# A nanobody on a TfoX domain: reading the interface side chain by side chain

The surface this nanobody covers combines a group of beta strands with the loops beside them. Aromatic side chains lie across much of it, with charged residues scattered among them. It belongs to a TfoX N-terminal domain-containing protein from a Gemmatimonadota bacterium, and the sequence here may be just one domain.

Target: MGFLCLRVEEQFFATCDHRTGELMVKLPRERVQELIDGGSAHPFAPSGQVFREWALVPERDEQRWAGLMAEARSFMEGT

Starting nanobody: QVQLQESGGGLVQPGGSLRLSCAASGSSIRGYFLGWYRQPPGKQREWVATISPVGDIKYADSVKGRFAISRDNAKNTVYLQMNDLKPEDTAVYYCNAQYFHVPSWGQGTQVTVSS

Nothing here is measured in a lab: the structures are predictions, and every outcome reflects how a model rates the interface.

Residues are numbered sequentially along each chain, without an antibody numbering scheme. At the start, the binder's CDR3 loop lies against the target strands around Cys16 and Met24. Its CDR2 covers target Phe51 and Trp54, while CDR1 reaches both those rings and target Glu9. Each design edits the binder and is compared with the incumbent, the best design so far.

## CDR3 and the target's charged residues

Problem: What happens when two CDR3 positions become arginine, through Q98R and H101R?

Solution: The design ranks worse. Binder Arg98 rests on target Pro46 as the glutamine did, and Arg101 forms a salt bridge with target Glu22, which the histidine only grazed. However, binder Phe33 loses its contact with Pro46. A new charge pair does not guarantee a gain, and both edits are dropped.

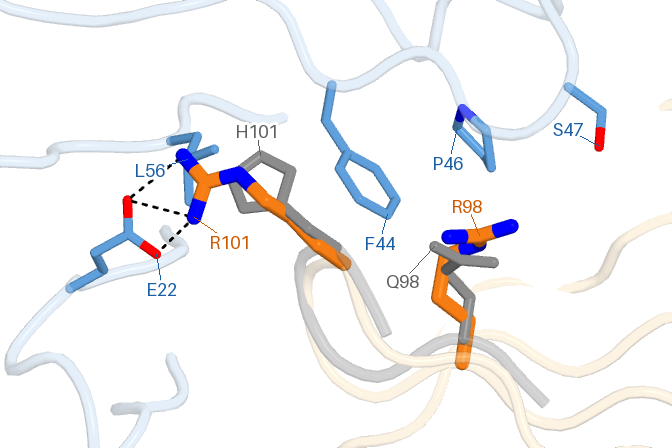
Q98R and H101R near target Glu22, Phe44 and Pro46, with old side chains in gray, new ones in orange and target residues in blue. The close-ups each come from a single predicted structure, whose polar contacts are dashed; a bond that most other predictions lack is treated as absent in the text.

Problem: How does D56T, which removes a negative charge from CDR2, fare?

Solution: It ranks far worse, and the model cannot place the binder confidently. Binder Asp56 forms a salt bridge with target Lys26, hydrogen-bonds to Trp54 and touches Phe51. Neutral threonine cannot supply that bridge, which apparently matters more than any repulsion from nearby target Glu53.

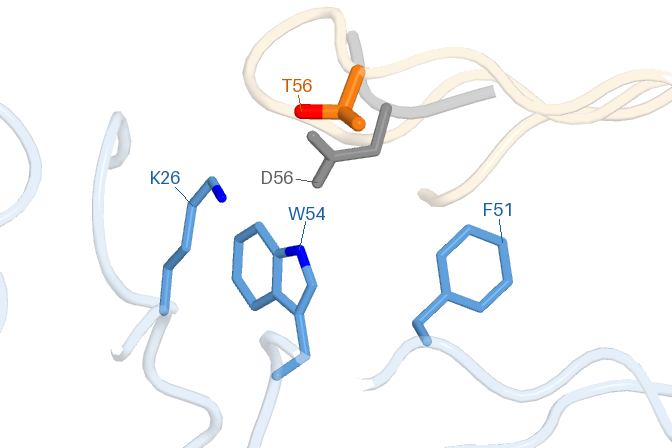
D56T beside target Lys26, Phe51 and Trp54.

Problem: What does Y99F do by taking a hydroxyl off a CDR3 ring?

Solution: This design ranks better and becomes the incumbent. Like the tyrosine, binder Phe99 lies against target Thr15 and Asp17. A hydrogen bond to the target's Cys16 backbone disappears, as does binder Gln98's contact with target Pro46. The ring seems sufficient here, though these losses do not explain the gain.

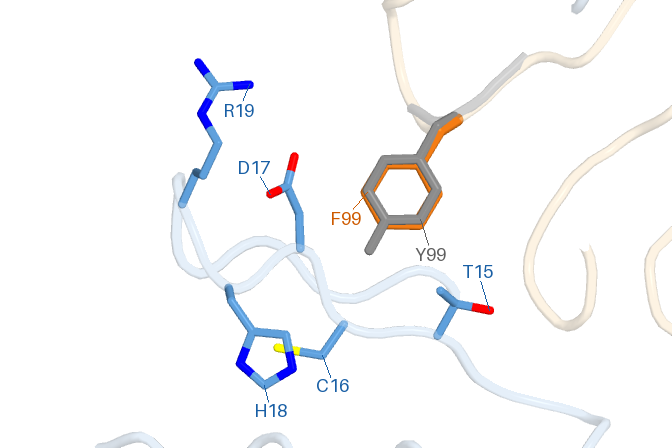
Y99F alongside target Thr15, Cys16 and Asp17.

## CDR2 and the loop around target Phe51

Problem: Does isoleucine suit both CDR2 and CDR3, as T50I with F99I?

Solution: The pair ranks worse. Binder Ile50 adds target Pro46 and Gln49 to the threonine's contact with Phe51, while Ile99 loses the ring's hold on Thr15 and Asp17. Nearby, binder Phe33 trades target Pro46 for Met24, and binder Trp47 stops packing on target Ser47. Either edit could be responsible.

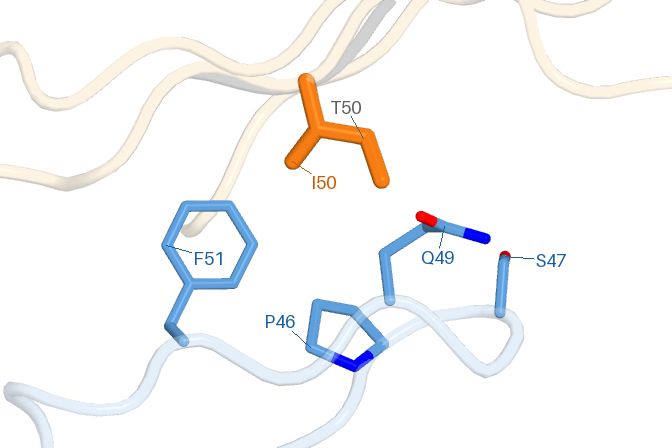
T50I among target Pro46, Ser47, Gln49 and Phe51.

Problem: What follows from S52Y and K58N, enlarging one CDR2 side chain and shortening another?

Solution: The result ranks far worse, with no dependable binding pose. In the incumbent, binder Ser52 fits against target Phe51 and Trp54, and binder Lys58 also leans on Phe51. Tyrosine may be too bulky beside those rings, but the asparagine's effect cannot be separated out.

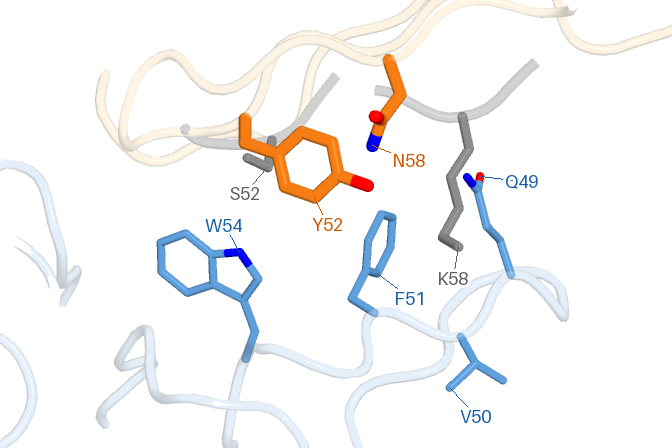
S52Y and K58N near target Val50, Phe51 and Trp54.

Problem: How do K58M in CDR2 and F100N in CDR3 compare with the incumbent?

Solution: They rank far worse, leaving the binder's placement uncertain. Binder Phe100 normally spans target Thr15, Cys16, Asp17, Glu22, Leu23, Met24 and Leu56. A small, polar asparagine is unlikely to fill that site, although replacing the lysine against target Phe51 may also contribute.

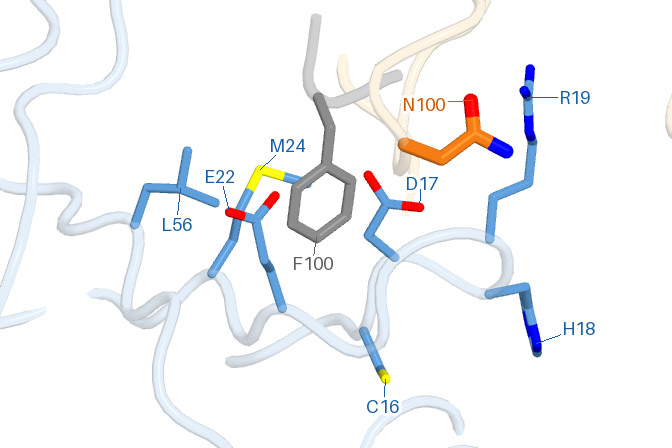
F100N with target Cys16, Asp17, Met24 and Leu56.

Problem: What about K58Q in CDR2 together with P103K in CDR3?

Solution: The combination ranks better, and both edits carry forward. Binder Gln58 keeps the lysine's contact with target Phe51 and adds a hydrogen bond to the Val50 backbone. Binder Lys103 brushes target Pro46, whereas the proline had no lasting contact. Binder Gln98 also gains target Phe44 and Pro46, and binder His101 hydrogen-bonds to target Glu22. Glutamine's amide looks well suited, but the credit belongs to the pair.

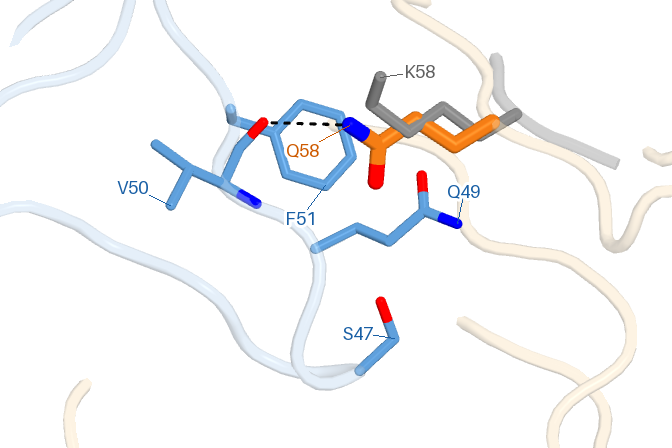
K58Q beside target Gln49, Val50 and Phe51.

## The target strands beneath CDR3

Problem: Where do Q58Y and F100I, adding a ring to CDR2 and removing one from CDR3, leave the design?

Solution: It ranks far worse, and no reliable pose emerges. The edits replace the amide bonded to target Val50 and the ring covering the strands around target Met24. Isoleucine is hydrophobic but lacks phenylalanine's flat face. Either replacement might explain the drop.

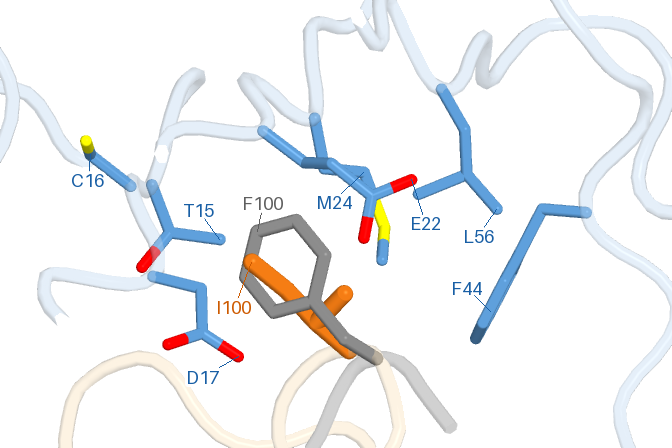
F100I with target Thr15, Cys16, Met24 and Leu56.

Problem: What is the effect of larger side chains at two positions, S52N and F100W?

Solution: Far worse is the ranking, again without a confident placement. Tryptophan keeps binder position 100 aromatic, but may overfill the site around target Cys16 and Met24. Asparagine could likewise crowd target Phe51 and Trp54, where the serine fits.

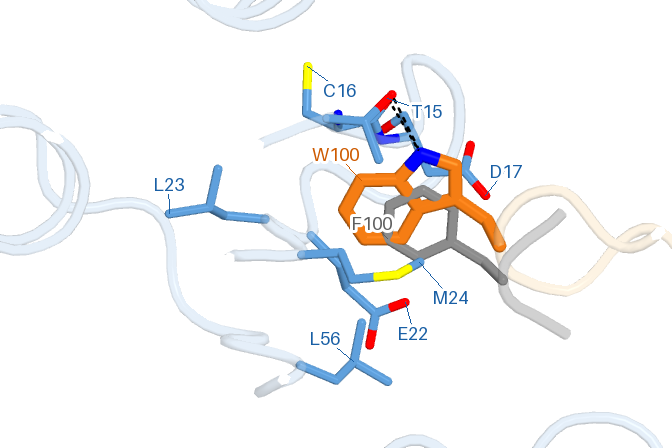
F100W with target Cys16, Glu22, Met24 and Leu56.

## The edges of the binding site

Problem: How does the incumbent respond to Q58I in CDR2 plus K103Y in CDR3?

Solution: The edited design ranks far worse. Binder Ile58 still touches target Phe51, but its side chain cannot hydrogen-bond to Val50. Tyr103 skims target Ser47 instead of Pro46, and binder Phe99 loses target Thr15. The missing hydrogen bond is a plausible, unproven cause.

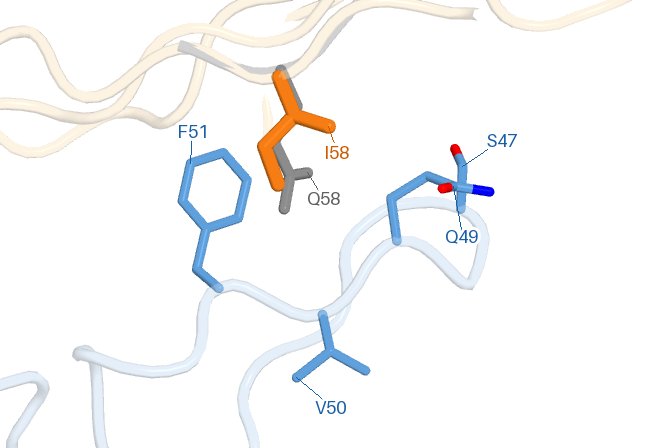
Q58I near target Gln49, Val50 and Phe51.

Problem: What comes of trimming two positive side chains, with R30A in CDR1 and K103T in CDR3?

Solution: This ranks far worse. Binder Arg30 packs against target Glu9 and hydrogen-bonds to the backbone of Glu9 and Gln11, whereas alanine merely touches Phe12. Thr103 gives up the light contact with target Pro46, and binder Gln98 loses target Phe44. Arginine's bonds look like the larger loss, though neither edit is tested alone.

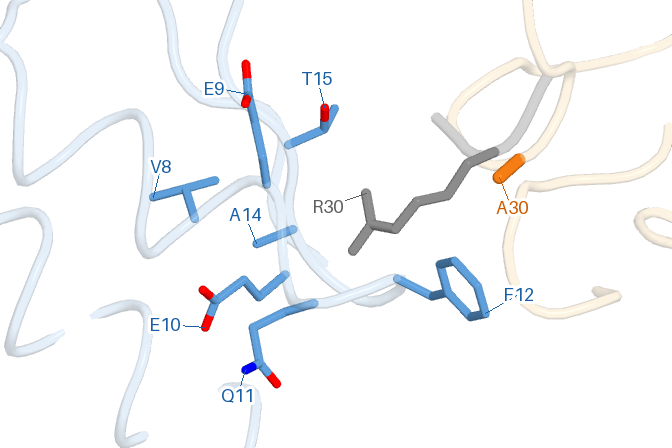
R30A near target Glu9, Gln11 and Phe12.

Problem: Can phenylalanine move along CDR3, through F100Q and K103F?

Solution: With the ring moved, the design ranks far worse and has no trustworthy pose. Binder position 103 only skirts target Pro46 in the incumbent, so a ring there probably cannot make up for the broad coverage Phe100 gives the target strands.

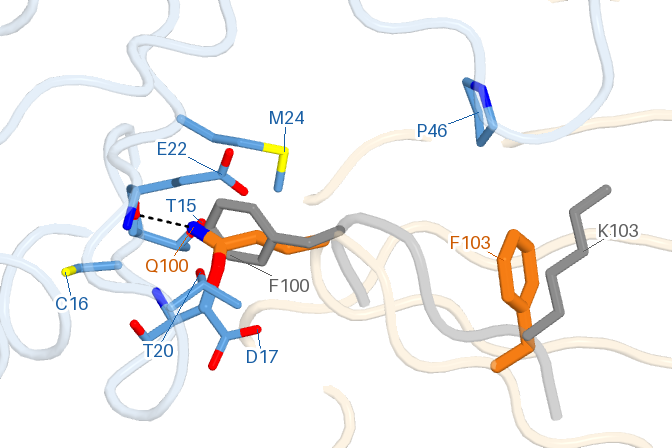
F100Q and K103F with target Cys16, Met24 and Pro46.

## Around the target's Phe51 and Trp54 rings

Problem: How do F33M in CDR1 and Q58I in CDR2 rank?

Solution: They rank far worse, and the model finds no convincing arrangement. Binder Phe33 nestles among target Met24, Phe44, Pro46, Phe51 and Trp54, a cluster that flexible methionine may fill poorly. Yet Q58I also removes the amide bonded to target Val50, and it has already appeared in a far worse design.

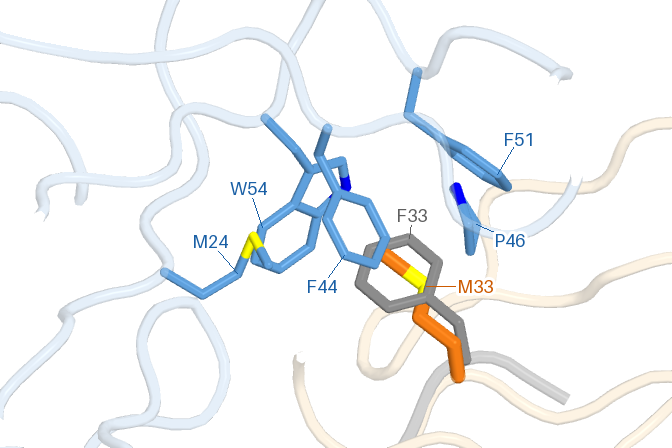
F33M among target Met24, Phe44, Pro46, Phe51 and Trp54.

Problem: What happens with arginine in both CDR2 and CDR3, as P53R and F99R?

Solution: The design ranks far worse, with its pose in doubt. Binder Pro53 lies on target Trp54, and binder Phe99 on target Thr15 and Asp17. Long, charged side chains may substitute poorly for this nonpolar packing, even with an aspartate nearby.

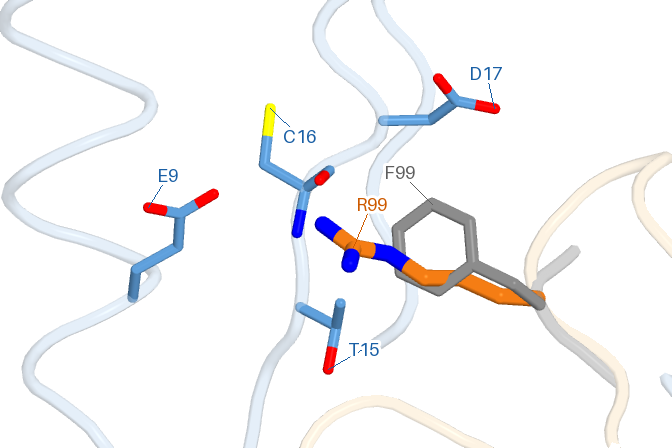
F99R near target Thr15, Cys16 and Asp17, with the variant laid onto the earlier design's pose.

Problem: What does Q58Y do by itself?

Solution: Even alone, it ranks far worse. Binder Tyr58 touches target Phe51 but loses the hydrogen bond to Val50. Binder Phe33, Trp47 and Asp56 also lose their packing on target Pro46, Ser47 and Phe51, respectively, suggesting that the ring disturbs the fit. The earlier drop with Q58Y and F100I therefore cannot be pinned on the isoleucine.

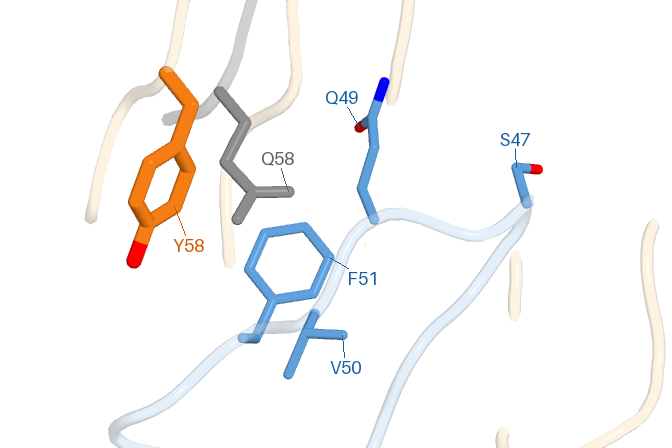
Q58Y beside target Ser47, Val50 and Phe51.

Problem: How does a ring fare elsewhere in CDR2, with T50F?

Solution: It ranks worse. Binder Phe50 keeps the threonine's contact with target Phe51 and reaches Pro46, while binder Tyr37 gains a hydrogen bond to target Ser47. But binder Phe33, Trp47 and Asp56 lose the same contacts as with Q58Y. As with T50I, extra bulk seems to win Pro46 at Phe33's expense.

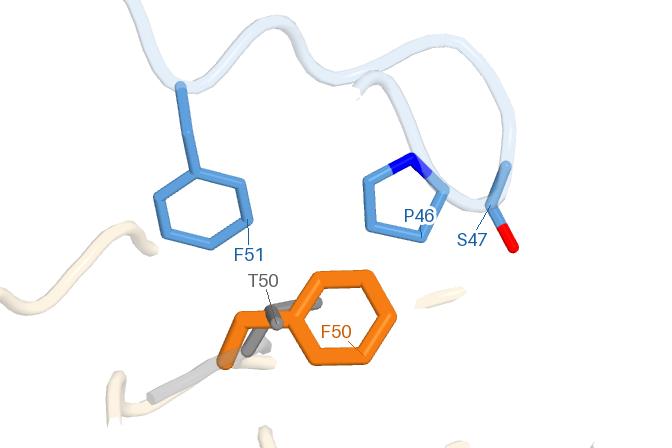
T50F against target Pro46, Ser47 and Phe51.

Problem: What results from the conservative R30K in CDR1, paired with D56Y in CDR2?

Solution: The pair ranks far worse and cannot be placed with confidence. Lysine keeps the charge but may not reproduce arginine's bonds to the backbone of target Glu9 and Gln11. Tyrosine cannot form the salt bridge to target Lys26, so given D56T, that edit alone might account for the result.

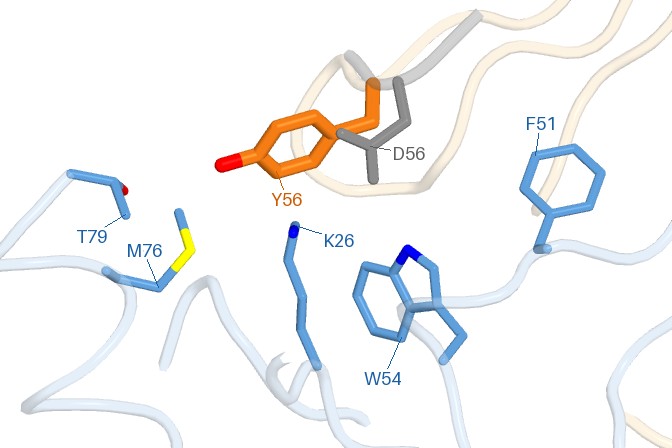
D56Y near target Lys26, Phe51 and Trp54.

Problem: And how do P53M in CDR2 and V102T in CDR3 fare?

Solution: This design ranks better and takes over as the incumbent. Binder Met53 keeps proline's contact with target Trp54 and extends to Ala14 and Thr15. Thr102 makes no lasting contact, where valine barely reached target Arg19. Binder Arg30 gains a hydrogen bond to the target's Ala14 backbone, while binder Phe99 loses target Thr15. Methionine's uncharged reach is the likelier explanation, though the edits are not separated.

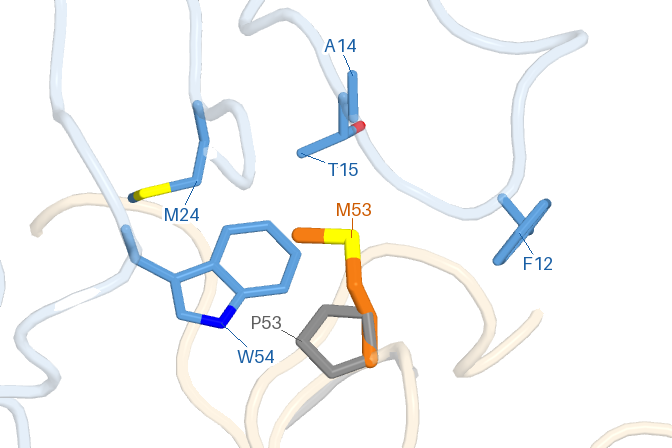
P53M beside target Ala14, Thr15 and Trp54.

## The whole interface

The best design overall carries Y99F, K58Q, P103K, P53M and V102T. It ranks far better than the starting nanobody, and its predicted interface is confident.

Final nanobody: QVQLQESGGGLVQPGGSLRLSCAASGSSIRGYFLGWYRQPPGKQREWVATISMVGDIQYADSVKGRFAISRDNAKNTVYLQMNDLKPEDTAVYYCNAQFFHTKSWGQGTQVTVSS

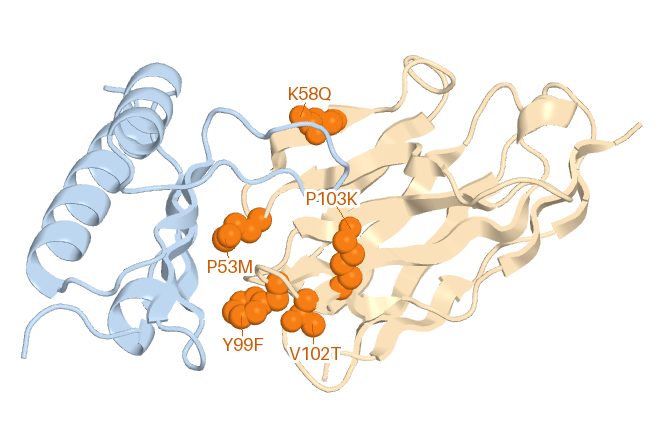
The final complex, with the target in pale blue, the binder in pale orange and side chains that differ from the start as orange spheres.

## What this target wants from a binder

The predictions favor rings on two patches: binder Phe100 over the target strands around Cys16 and Met24, and binder Phe33 among target Phe44, Pro46, Phe51 and Trp54. Every design replacing either ranks far worse, though always with a second edit present. At binder position 99, phenylalanine is preferred to tyrosine.

They also favor specific polar partners. The clearest is binder Asp56, paired with target Lys26 and Trp54. Binder Gln58 supplies an amide for the target's Val50 backbone, and binder Arg30 bonds to the backbone of target Glu9, Gln11 and Ala14.

Near target Phe51, the modelled fit favors small side chains at binder positions 50 and 52, while position 53 accommodates a methionine reaching from target Trp54 toward Ala14. Binder Lys103, which ends up hydrogen-bonded to the target's Pro46 backbone, and Thr102 are supported only as parts of paired edits.

The predictions argue against removing the charge at binder position 56 or putting bulky rings at 50 or 58. They also caution against judging an edit by its new contacts alone, since a side chain can gain a partner while its neighbors lose theirs.